# Antibody mutants against an ACT domain-containing protein

Target, an ACT domain-containing protein: MRLKQISVFLENTPGHLEGVCKAVADAGVNLETITIAETKEYGIVRAVVDNPEKAAEALKSAGYFAKIVEVLAVEVDDKPGALLSILKKTSSAGLNIEYMYALTRPFRDKPVMAMSFKDIGAAEKLLSE

Starting antibody Fv, numbered sequentially along each chain: VH: QVQLVQSGAEVKKPGASVKVSCKASGYTDEPFTEHWVRQAPGQGLEWMGRIGINKGTTKYAPRLQDRVTMTRDTSTSTVYMELSSLRSEDTAVYYCARLVFSENNPHKAEEYWGQGTTVTVSS VL: DVVMTQSPLSLPVTLGQPASISCKSSQSLLDRYGHNDLNWFQQRPGQSPRRLIYKASNRDSGVPDRFSGSGSGTDFTLKISRVEAEDVGVYYCMQSDDEPWTFGQGTRLEIK

Predicted structure:
């Protein structure tokens, strides 16, 4: 299943993450999952929200560079080796995962991973029955 | 390939200002920082400052802080570098260098350079 | 400001032979993410600078594998395994650990 993610690009300066969260909250948009990838030069806030288009517009109006991108929501059995099995399948097909993170909804029966691929269409086909 | 095109050569008198532009060929909706570097004749490279990805994140080299201003026109992906109160020692080639960030590889920014703009300050 | 010191400043090399350029920084360039924020640039005559190496040892896109970077902390080296005629130019190290970013003095590579 494809999932819309917001990517917000930030310089590594104090207060930027708070400002991002404020802009999303002021727009009345619920933040479902957030993760941060950070380097010396900049950070990427990756967020799943209940209204991606509204959140992206609010962030842009607040002066942030934000993009909506697609990732795959991949169910993973909650047992040893389940993720490894998926990674073997994708690597055997030559499909490199660019990044991934867990979705944080406690009411879900199985863990769900957000996974980014260069060729999301090929990855989606491979991972569907 | 992304190409950065800078505005043309300038001849200025001491005390004047110069404003150099740097524009990506074609439109691009990618996050970037832009750094300005100058090179006096026969000399090495000097970092002047940068304009950041987001509003209000610009930084200048302390030695130039009172004289340099960098601005962005987001509608055209053009950055302007303005240097005021010019002196003869400001005679140099001025380069823009743009670091373009990707969503999927945060550890490497792609780096592009403009062709350079010669600024000559003479009386 | 971080001072970057290159040696040699002039490097005549016989075509096909190796070349090595040293760069020293006045303070460690190891950042809190475990990377050495040291870059190598090539400037051919009449051209803009071109990044060859980032984070001390990573070749940029399109850079031939005869170029390699090494070192950590304060001591860094750029090596060219077999110098070609197109390698003529000035080579700069640059630290991107602390603003203002600073360059070494440059090393002029020439074919003798």
């Amino acid at each position: 299943m494809r999932l819309k993610q917001i990517s917000v690009f930030l310089e590594n300066t104090p207060g930027h993450l708070e400002g991002v969260c404020k802009a999303v909250a002021d727009a009345g948009v619920n933040l479902e999952t957030i993760t941060i990838a950070e380097t010396k030069e900049y950070g990427i806030v990756r967020a799943v929200v209940d209204n991606p288009e509204k959140a992206a517009e609010a962030l842009k109006s607040a002066g942030y560079f934000a993009k909506i991108v697609e990732v795959l929501a991949v169910e993973v059995d909650d047992k040893p080796g389940a993720l490894l099995s998926i990674l073997k399948k994708t690597s055997s097909a030559g499909l490199n995962i660019e990044y991934m993170y867990a979705l944080t909804r406690p009411f879900r029966d199985k863990p769900v991973m957000a996974m980014s691929f260069k060729d999301i269409g090929a990855a989606e086909k491979l991972l569907s029955e | 390939q992304v190409q950065l095109v800078q505005s043309g050569a300038e001849v200025k008198k001491p005390g004047a200002s110069v404003k150099v532009s740097c524009k990506a060929s074609g439109y691009t909706d990618e996050p970037f920082t832009e750094h300005w570097v100058r090179q006096a004749p026969g000399q090495g490279l000097e970092w002047m400052g940068r304009i950041g990805i987001n509003k209000g994140t610009t930084k200048y080299a302390p030695r130039l802080q009172d004289r340099v201003t960098m601005t962005r026109d987001t509608s055209t992906s053009t950055v302007y570098m303005e240097l005021s109160s010019l002196r003869s020692e400001d005679t140099a080639v001025y380069y823009c260098a743009r670091l373009v960030f990707s969503e999927n590889n945060p550890h490497k920014a792609e780096e592009y350079w403009g062709q350079g703009t010669t600024v000559t300050v003479s009386s | 400001d971080v001072v970057m010191t290159q040696s040699p400043l002039s490097l005549p090399v016989t075509l096909g032979q190796p070349a090595s350029i040293s760069c020293k920084s006045s303070q460690s360039l190891l950042d809190r993410y475990g990377h050495n924020d040291l870059n190598w640039f090539q400037q051919r005559p009449g051209q803009s600078p071109r990044r060859l190496i980032y984070k001390a040892s990573n070749r940029d896109s399109g850079v031939p594998d005869r170029f390699s970077g090494s070192g950590s902390g304060t001591d860094f080296t750029l090596k060219i395994s077999r110098v070609e005629a197109e390698d003529v130019g000035v080579y700069y190290c640059m630290q991107s650990d602390d603003e203002p970013w600073t360059f070494g003095q440059g090393t002029r590579l020439e074919i003798k």

All structures and binding changes described here are computational predictions, not measurements.

## VH R50→G and G52→D

What happens when CDR-H2 loses an arginine and gains an aspartate?

Prediction: VH R50→G with G52→D ranks far worse than the starting design. Both original residues only graze target E11. Removing a positive charge and adding a negative one beside this glutamate may cause repulsion, but the mutant cannot be placed reliably on the target, so the cause is uncertain. The starting design stays.

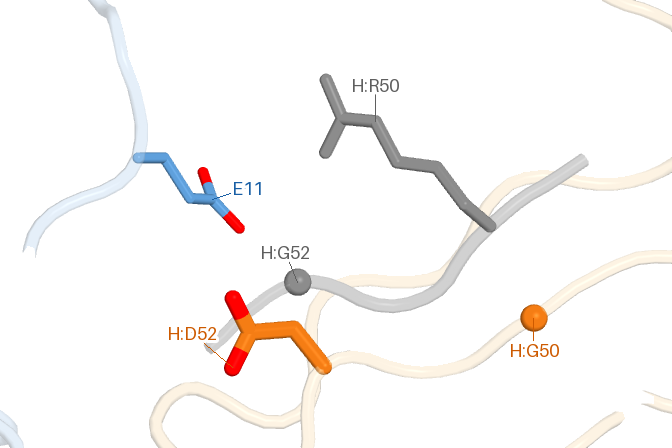
VH R50→G and G52→D near target E11, with old side chains gray, new ones orange and target residues blue. Each close-up shows one of several predicted models, with close polar atoms joined by dashes; a bond that most other predictions lack is treated as absent in the text.

## VH D29→S and E103→R

How does the antibody fare with these two acidic residues replaced?

Prediction: VH D29→S with E103→R is predicted to diminish binding and is dropped. VH E103 hydrogen-bonds to target Q5, S7 and Y99. Arginine loses those bonds and, while still touching target F9, brings a positive charge near target K67. Position 29 skims target F65 and K67 either way, so position 103 is the likelier cause.

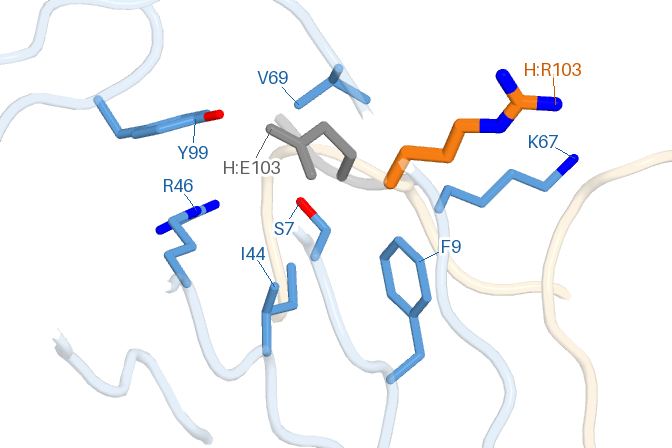
VH E103→R among target S7, F9, R46, K67 and Y99.

## VH P31→E

What does glutamate do in place of this CDR-H1 proline?

Prediction: VH P31→E comes out behind the starting design. Either residue rests against target F9 and F65, and these aromatic rings probably suit a nonpolar neighbor better than a charged one. Target E11 also gains a salt bridge to VH R50 but loses a hydrogen bond to VH N54. Proline stays.

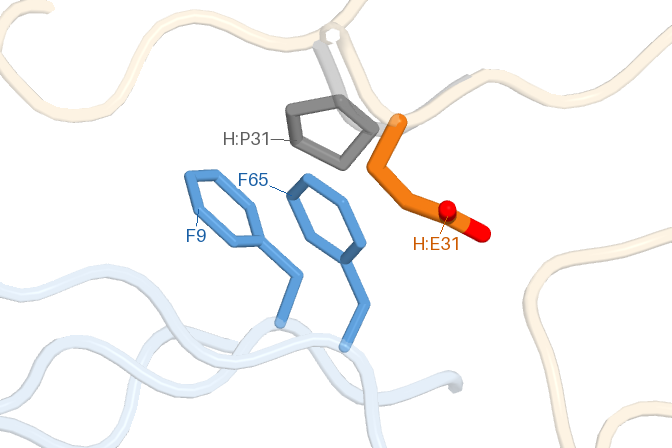
VH P31→E beside target F9 and F65.

## VH N54→H

How does histidine compare with asparagine in CDR-H2?

Prediction: VH N54→H ranks about the same and is not kept. The asparagine side chain hydrogen-bonds to target E11 and the backbone of F9 and F65. These bonds disappear, as does the backbone bond between VH K55 and target G63. Histidine retains the backbone bond to target E11 and lies against H16, G63 and Y64, which may compensate.

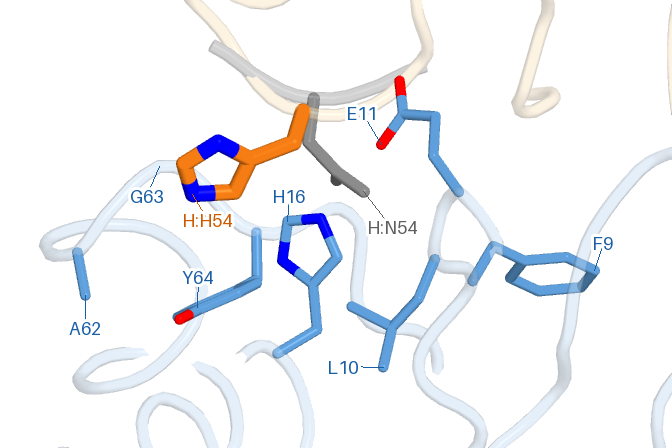
VH N54→H with target F9, E11, H16, G63 and Y64.

## VH N104→E and VL D97→F

What follows from adding an acid to CDR-H3 and an aromatic ring to CDR-L3?

Prediction: VH N104→E with VL D97→F leaves predicted affinity about level. VH E104 still touches target E98 but lacks asparagine's hydrogen bond, and VH E103 loses its backbone bond to target R46. VL F97 trades a salt bridge with target K40 for packing against it, keeping the backbone bond. Neither mutation is carried forward.

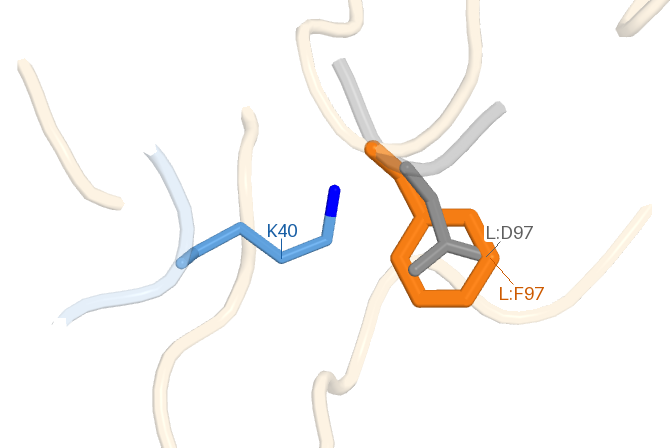
VL D97→F next to target K40.

## VH K55→R and P106→I

What is the effect of arginine in CDR-H2 together with isoleucine in CDR-H3?

Prediction: VH K55→R with P106→I is predicted to boost binding. Proline only brushes target T39, Y42 and I44, whereas isoleucine fits against these and also A37 and E38, although VH H107 loses its contact with target T39. Arginine keeps lysine's contacts with target G63 and adds a hydrogen bond to the backbone of S61.

Fuller nonpolar packing on the target's strands and the added bond could both help, but their shares cannot be separated. This mutant becomes the best design so far.

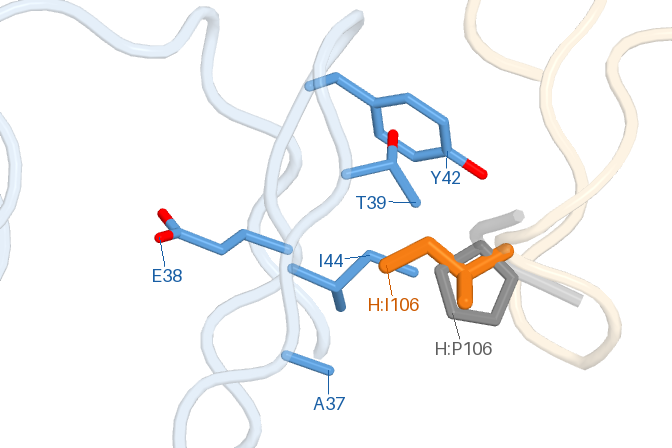
VH P106→I with target A37, E38, T39, Y42 and I44.

## VH S102→H

How does a bulkier residue at this CDR-H3 position rank?

Prediction: With VH S102→H, predicted affinity increases over the best design so far. Serine makes a backbone hydrogen bond to target Y42, while histidine has only glancing contact with target F9 and I44. These contacts do not explain the gain. The mutation is carried forward.

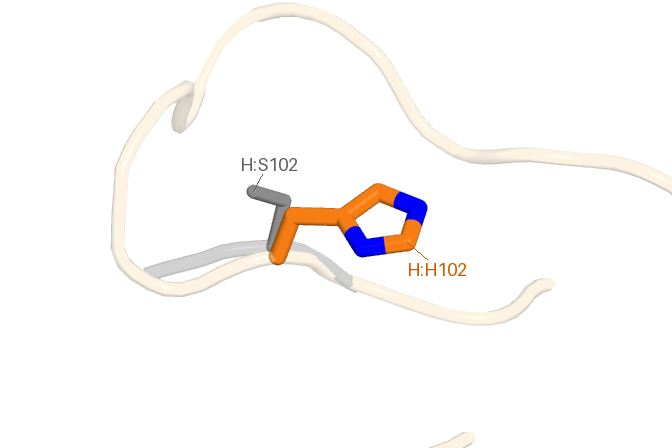
VH S102→H, with no target residue close enough to be drawn.

## VH A109→V

What comes of exchanging alanine for valine further along CDR-H3?

Prediction: VH A109→V ranks better and joins the best design so far. Alanine has no lasting contact with the target, and valine only just reaches target Y42. So faint a contact explains little, though the branched side chain might help steady the loop.

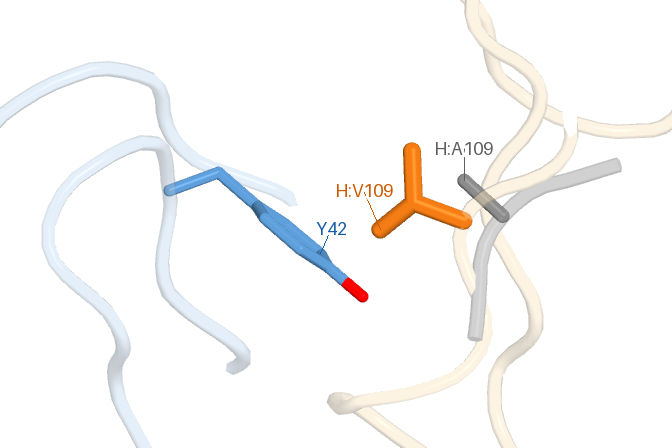
VH A109→V near target Y42.

## VL D97→Y

How does tyrosine compare with aspartate in CDR-L3?

Prediction: VL D97→Y comes out about even with the best design so far. The salt bridge to target K40 goes, but the backbone hydrogen bond remains, and VL S96 adds its own backbone bond to that lysine. The charge pair therefore seems replaceable. Aspartate stays.

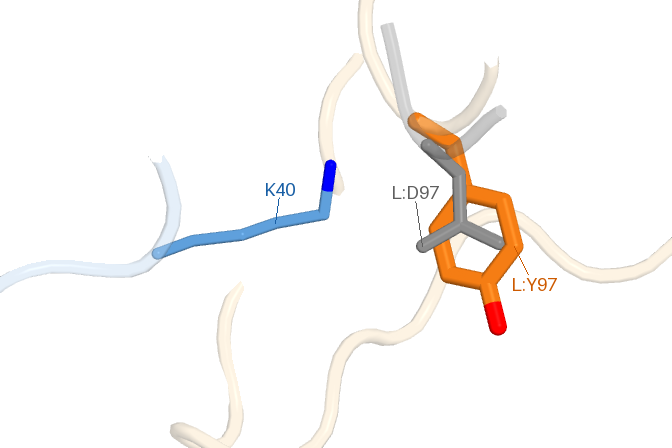
VL D97→Y beside target K40.

## VH N104→E and I106→P

What if position 104 takes glutamate while position 106 returns to proline?

Prediction: VH N104→E with I106→P is predicted to impair binding and is dropped. Proline keeps a backbone bond to target Y42 but gives up isoleucine's close fit against A37, E38, T39, Y42 and I44. Glutamate loses the hydrogen bond to target E98, and VH I53 no longer leans on target Y42. Since VH N104→E was tolerated in an earlier pairing, losing isoleucine is the more probable cause.

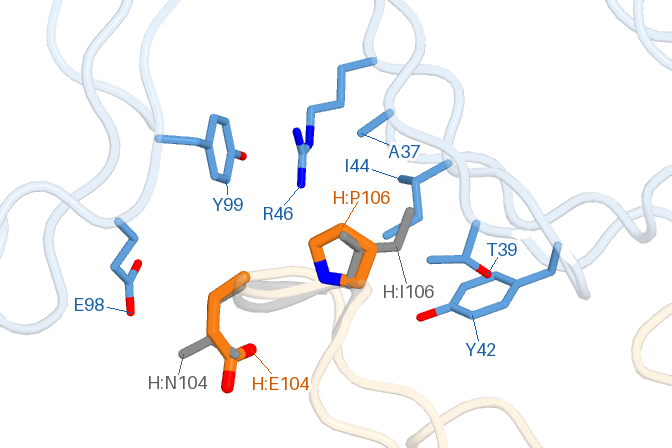
VH N104→E and I106→P with target A37, T39, Y42, I44 and E98.

## VH E34→Q and VL D97→L

Does removing a negative charge from each chain matter?

Prediction: VH E34→Q with VL D97→L makes little difference to predicted binding and is not kept. Neither residue at VH position 34 engages the target steadily. VL L97 behaves as tyrosine does: the salt bridge is lost, and target K40 is held by the backbones of VL positions 96 and 97.

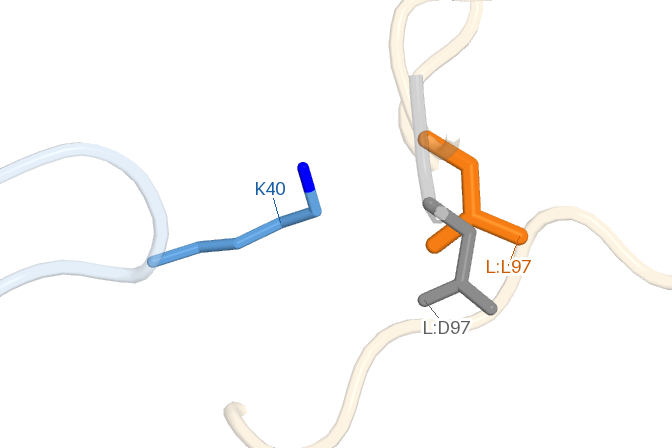
VL D97→L near target K40.

## VL R32→Y and D97→E

Where does a mutant with tyrosine in CDR-L1 and a longer acid in CDR-L3 land?

Prediction: VL R32→Y with D97→E ranks alongside the best design so far, which stays. Arginine's salt bridge to target E38 disappears, and tyrosine forms no stable contact instead. Despite its charge, glutamate does not preserve the salt bridge to target K40, which again bonds to the backbones of VL positions 96 and 97. Neither bridge appears essential, perhaps because water competes for these charges.

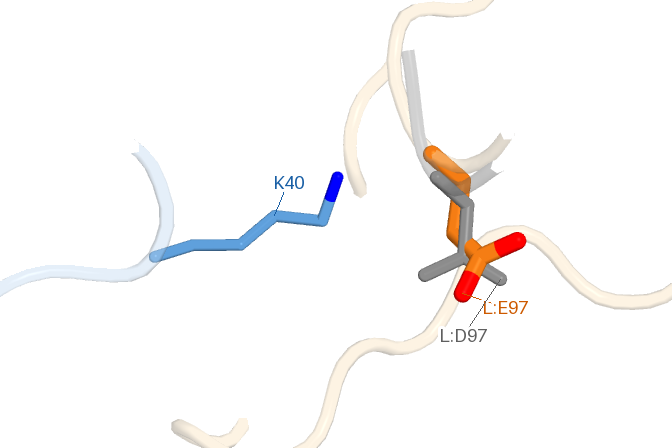
VL D97→E alongside target K40.

## VH E30→I and P31→F

How does a more hydrophobic CDR-H1 fare?

Prediction: With VH E30→I and P31→F, predicted affinity decreases. Position 30 only grazes target F65 before and after. Phenylalanine keeps proline's contacts with target F9 and F65 and also reaches Y42.

Contacts shift in CDR-H2, however. VH N54 and R55 gain packing, but VH I53 loses its fit against target F9 and E11 and its backbone bond to E11. The larger ring may crowd that isoleucine out, although it is not tested alone. Both mutations are dropped.

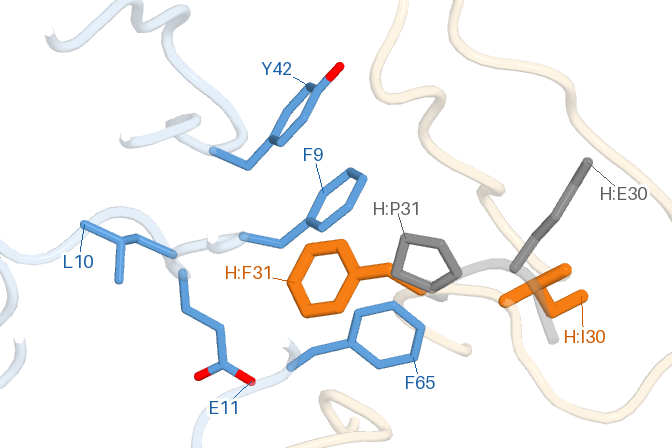
VH E30→I and P31→F with target F9, L10, E11, Y42 and F65.

## VH E30→T and VL R32→G

What happens when two charged residues become smaller, neutral ones?

Prediction: VH E30→T with VL R32→G leaves the ranking essentially unchanged and is not adopted. Threonine, like glutamate, has only marginal contact with target F65. Glycine removes the salt bridge to target E38, again suggesting that this bridge contributes little.

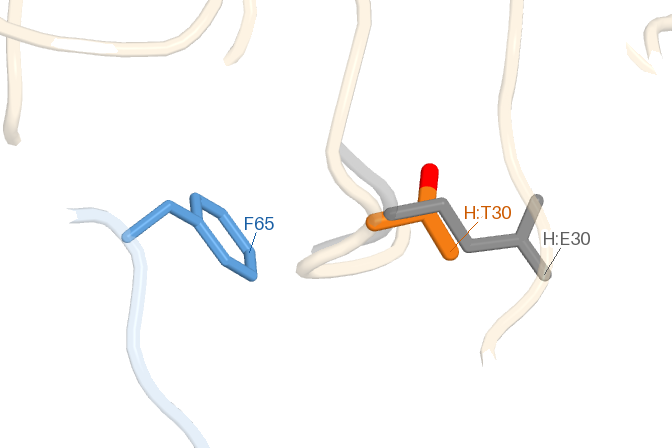
VH E30→T near target F65.

## VL Y33→Q

What does glutamine do in place of this CDR-L1 tyrosine?

Prediction: VL Y33→Q roughly ties with the best design so far. Tyrosine hydrogen-bonds to target E38 and lies along E38, T39 and K40. Glutamine merely skims the latter two, and the salt bridge from VL R32 to target E38 also goes. These contacts apparently matter less than their extent suggests. Tyrosine stays.

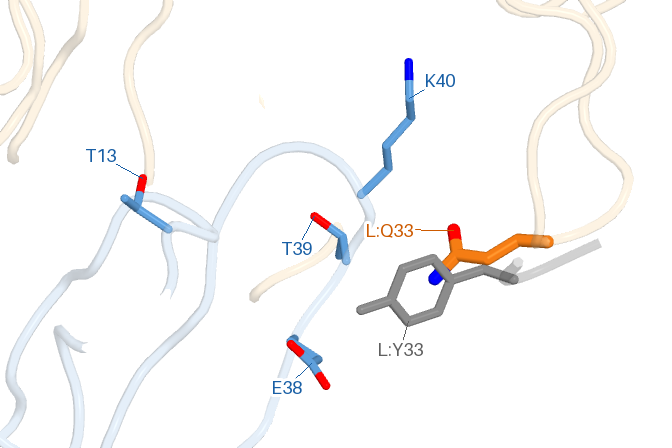
VL Y33→Q with target T13, E38, T39 and K40.

## VH F101→H and E103→R

How do histidine and arginine fare together in CDR-H3?

Prediction: VH F101→H with E103→R comes out far behind and is dropped. Phenylalanine sits against target F9 and Y42, but histidine keeps only Y42. Arginine touches target F9 yet loses glutamate's hydrogen bonds to Q5, S7 and Y99, along with the salt bridge and backbone bond to R46.

Elsewhere, VL R32 loses its bridge to target E38. New contacts from VH D29 to target K67 and from VH N104 to target R46 and Y99 evidently do not compensate. The fall is larger than in the earlier VH E103→R mutant, which may reflect the lost phenylalanine, though the designs differ elsewhere too.

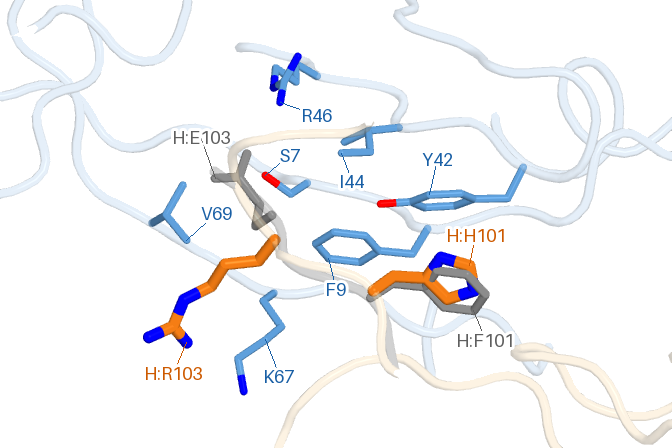
VH F101→H and E103→R among target S7, F9, Y42, R46 and K67.

## The best design overall

The best design carries VH K55→R, S102→H, P106→I and A109→V, with VL unchanged, and comes out far ahead of the start in the prediction.

Its sequence: VH: QVQLVQSGAEVKKPGASVKVSCKASGYTDEPFTEHWVRQAPGQGLEWMGRIGINRGTTKYAPRLQDRVTMTRDTSTSTVYMELSSLRSEDTAVYYCARLVFHENNIHKVEEYWGQGTTVTVSS VL: DVVMTQSPLSLPVTLGQPASISCKSSQSLLDRYGHNDLNWFQQRPGQSPRRLIYKASNRDSGVPDRFSGSGSGTDFTLKISRVEAEDVGVYYCMQSDDEPWTFGQGTRLEIK

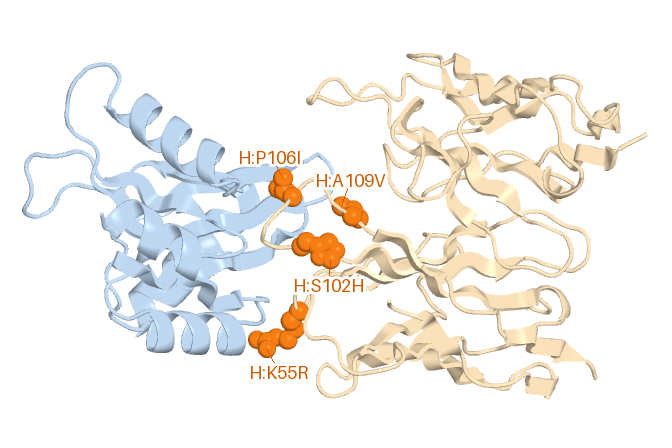
The whole final complex, with the target pale blue, the antibody pale orange and side chains that differ from the start as orange spheres.

## What this target wants from a binder

The predictions favor an interface carried mainly by VH. In CDR-H3, they favor glutamate at 103 to meet target Q5, S7, R46 and Y99, phenylalanine at 101 against target F9 and Y42, and a branched nonpolar residue at 106 against the strands around target T39 and I44. Each of these preferences is inferred from paired mutations. VH H102 and V109 each improve predicted binding despite little direct contact.

Around target F9, E11 and F65, the predictions favor a compact proline at VH 31 and an undisturbed VH I53. VH 54 accepts asparagine or histidine, and arginine at VH 55 may help by bonding to the backbone of target S61 and A62. VL positions 32, 33 and 97 are more permissive, tolerating the loss of side-chain bonds to target E38 and K40.

The changes to avoid, as modelled, are arginine at VH 103, especially with histidine at 101; proline at VH 106; glutamate at VH 31, or bulky hydrophobic residues at 30 and 31 together; and VH R50→G combined with G52→D beside target E11.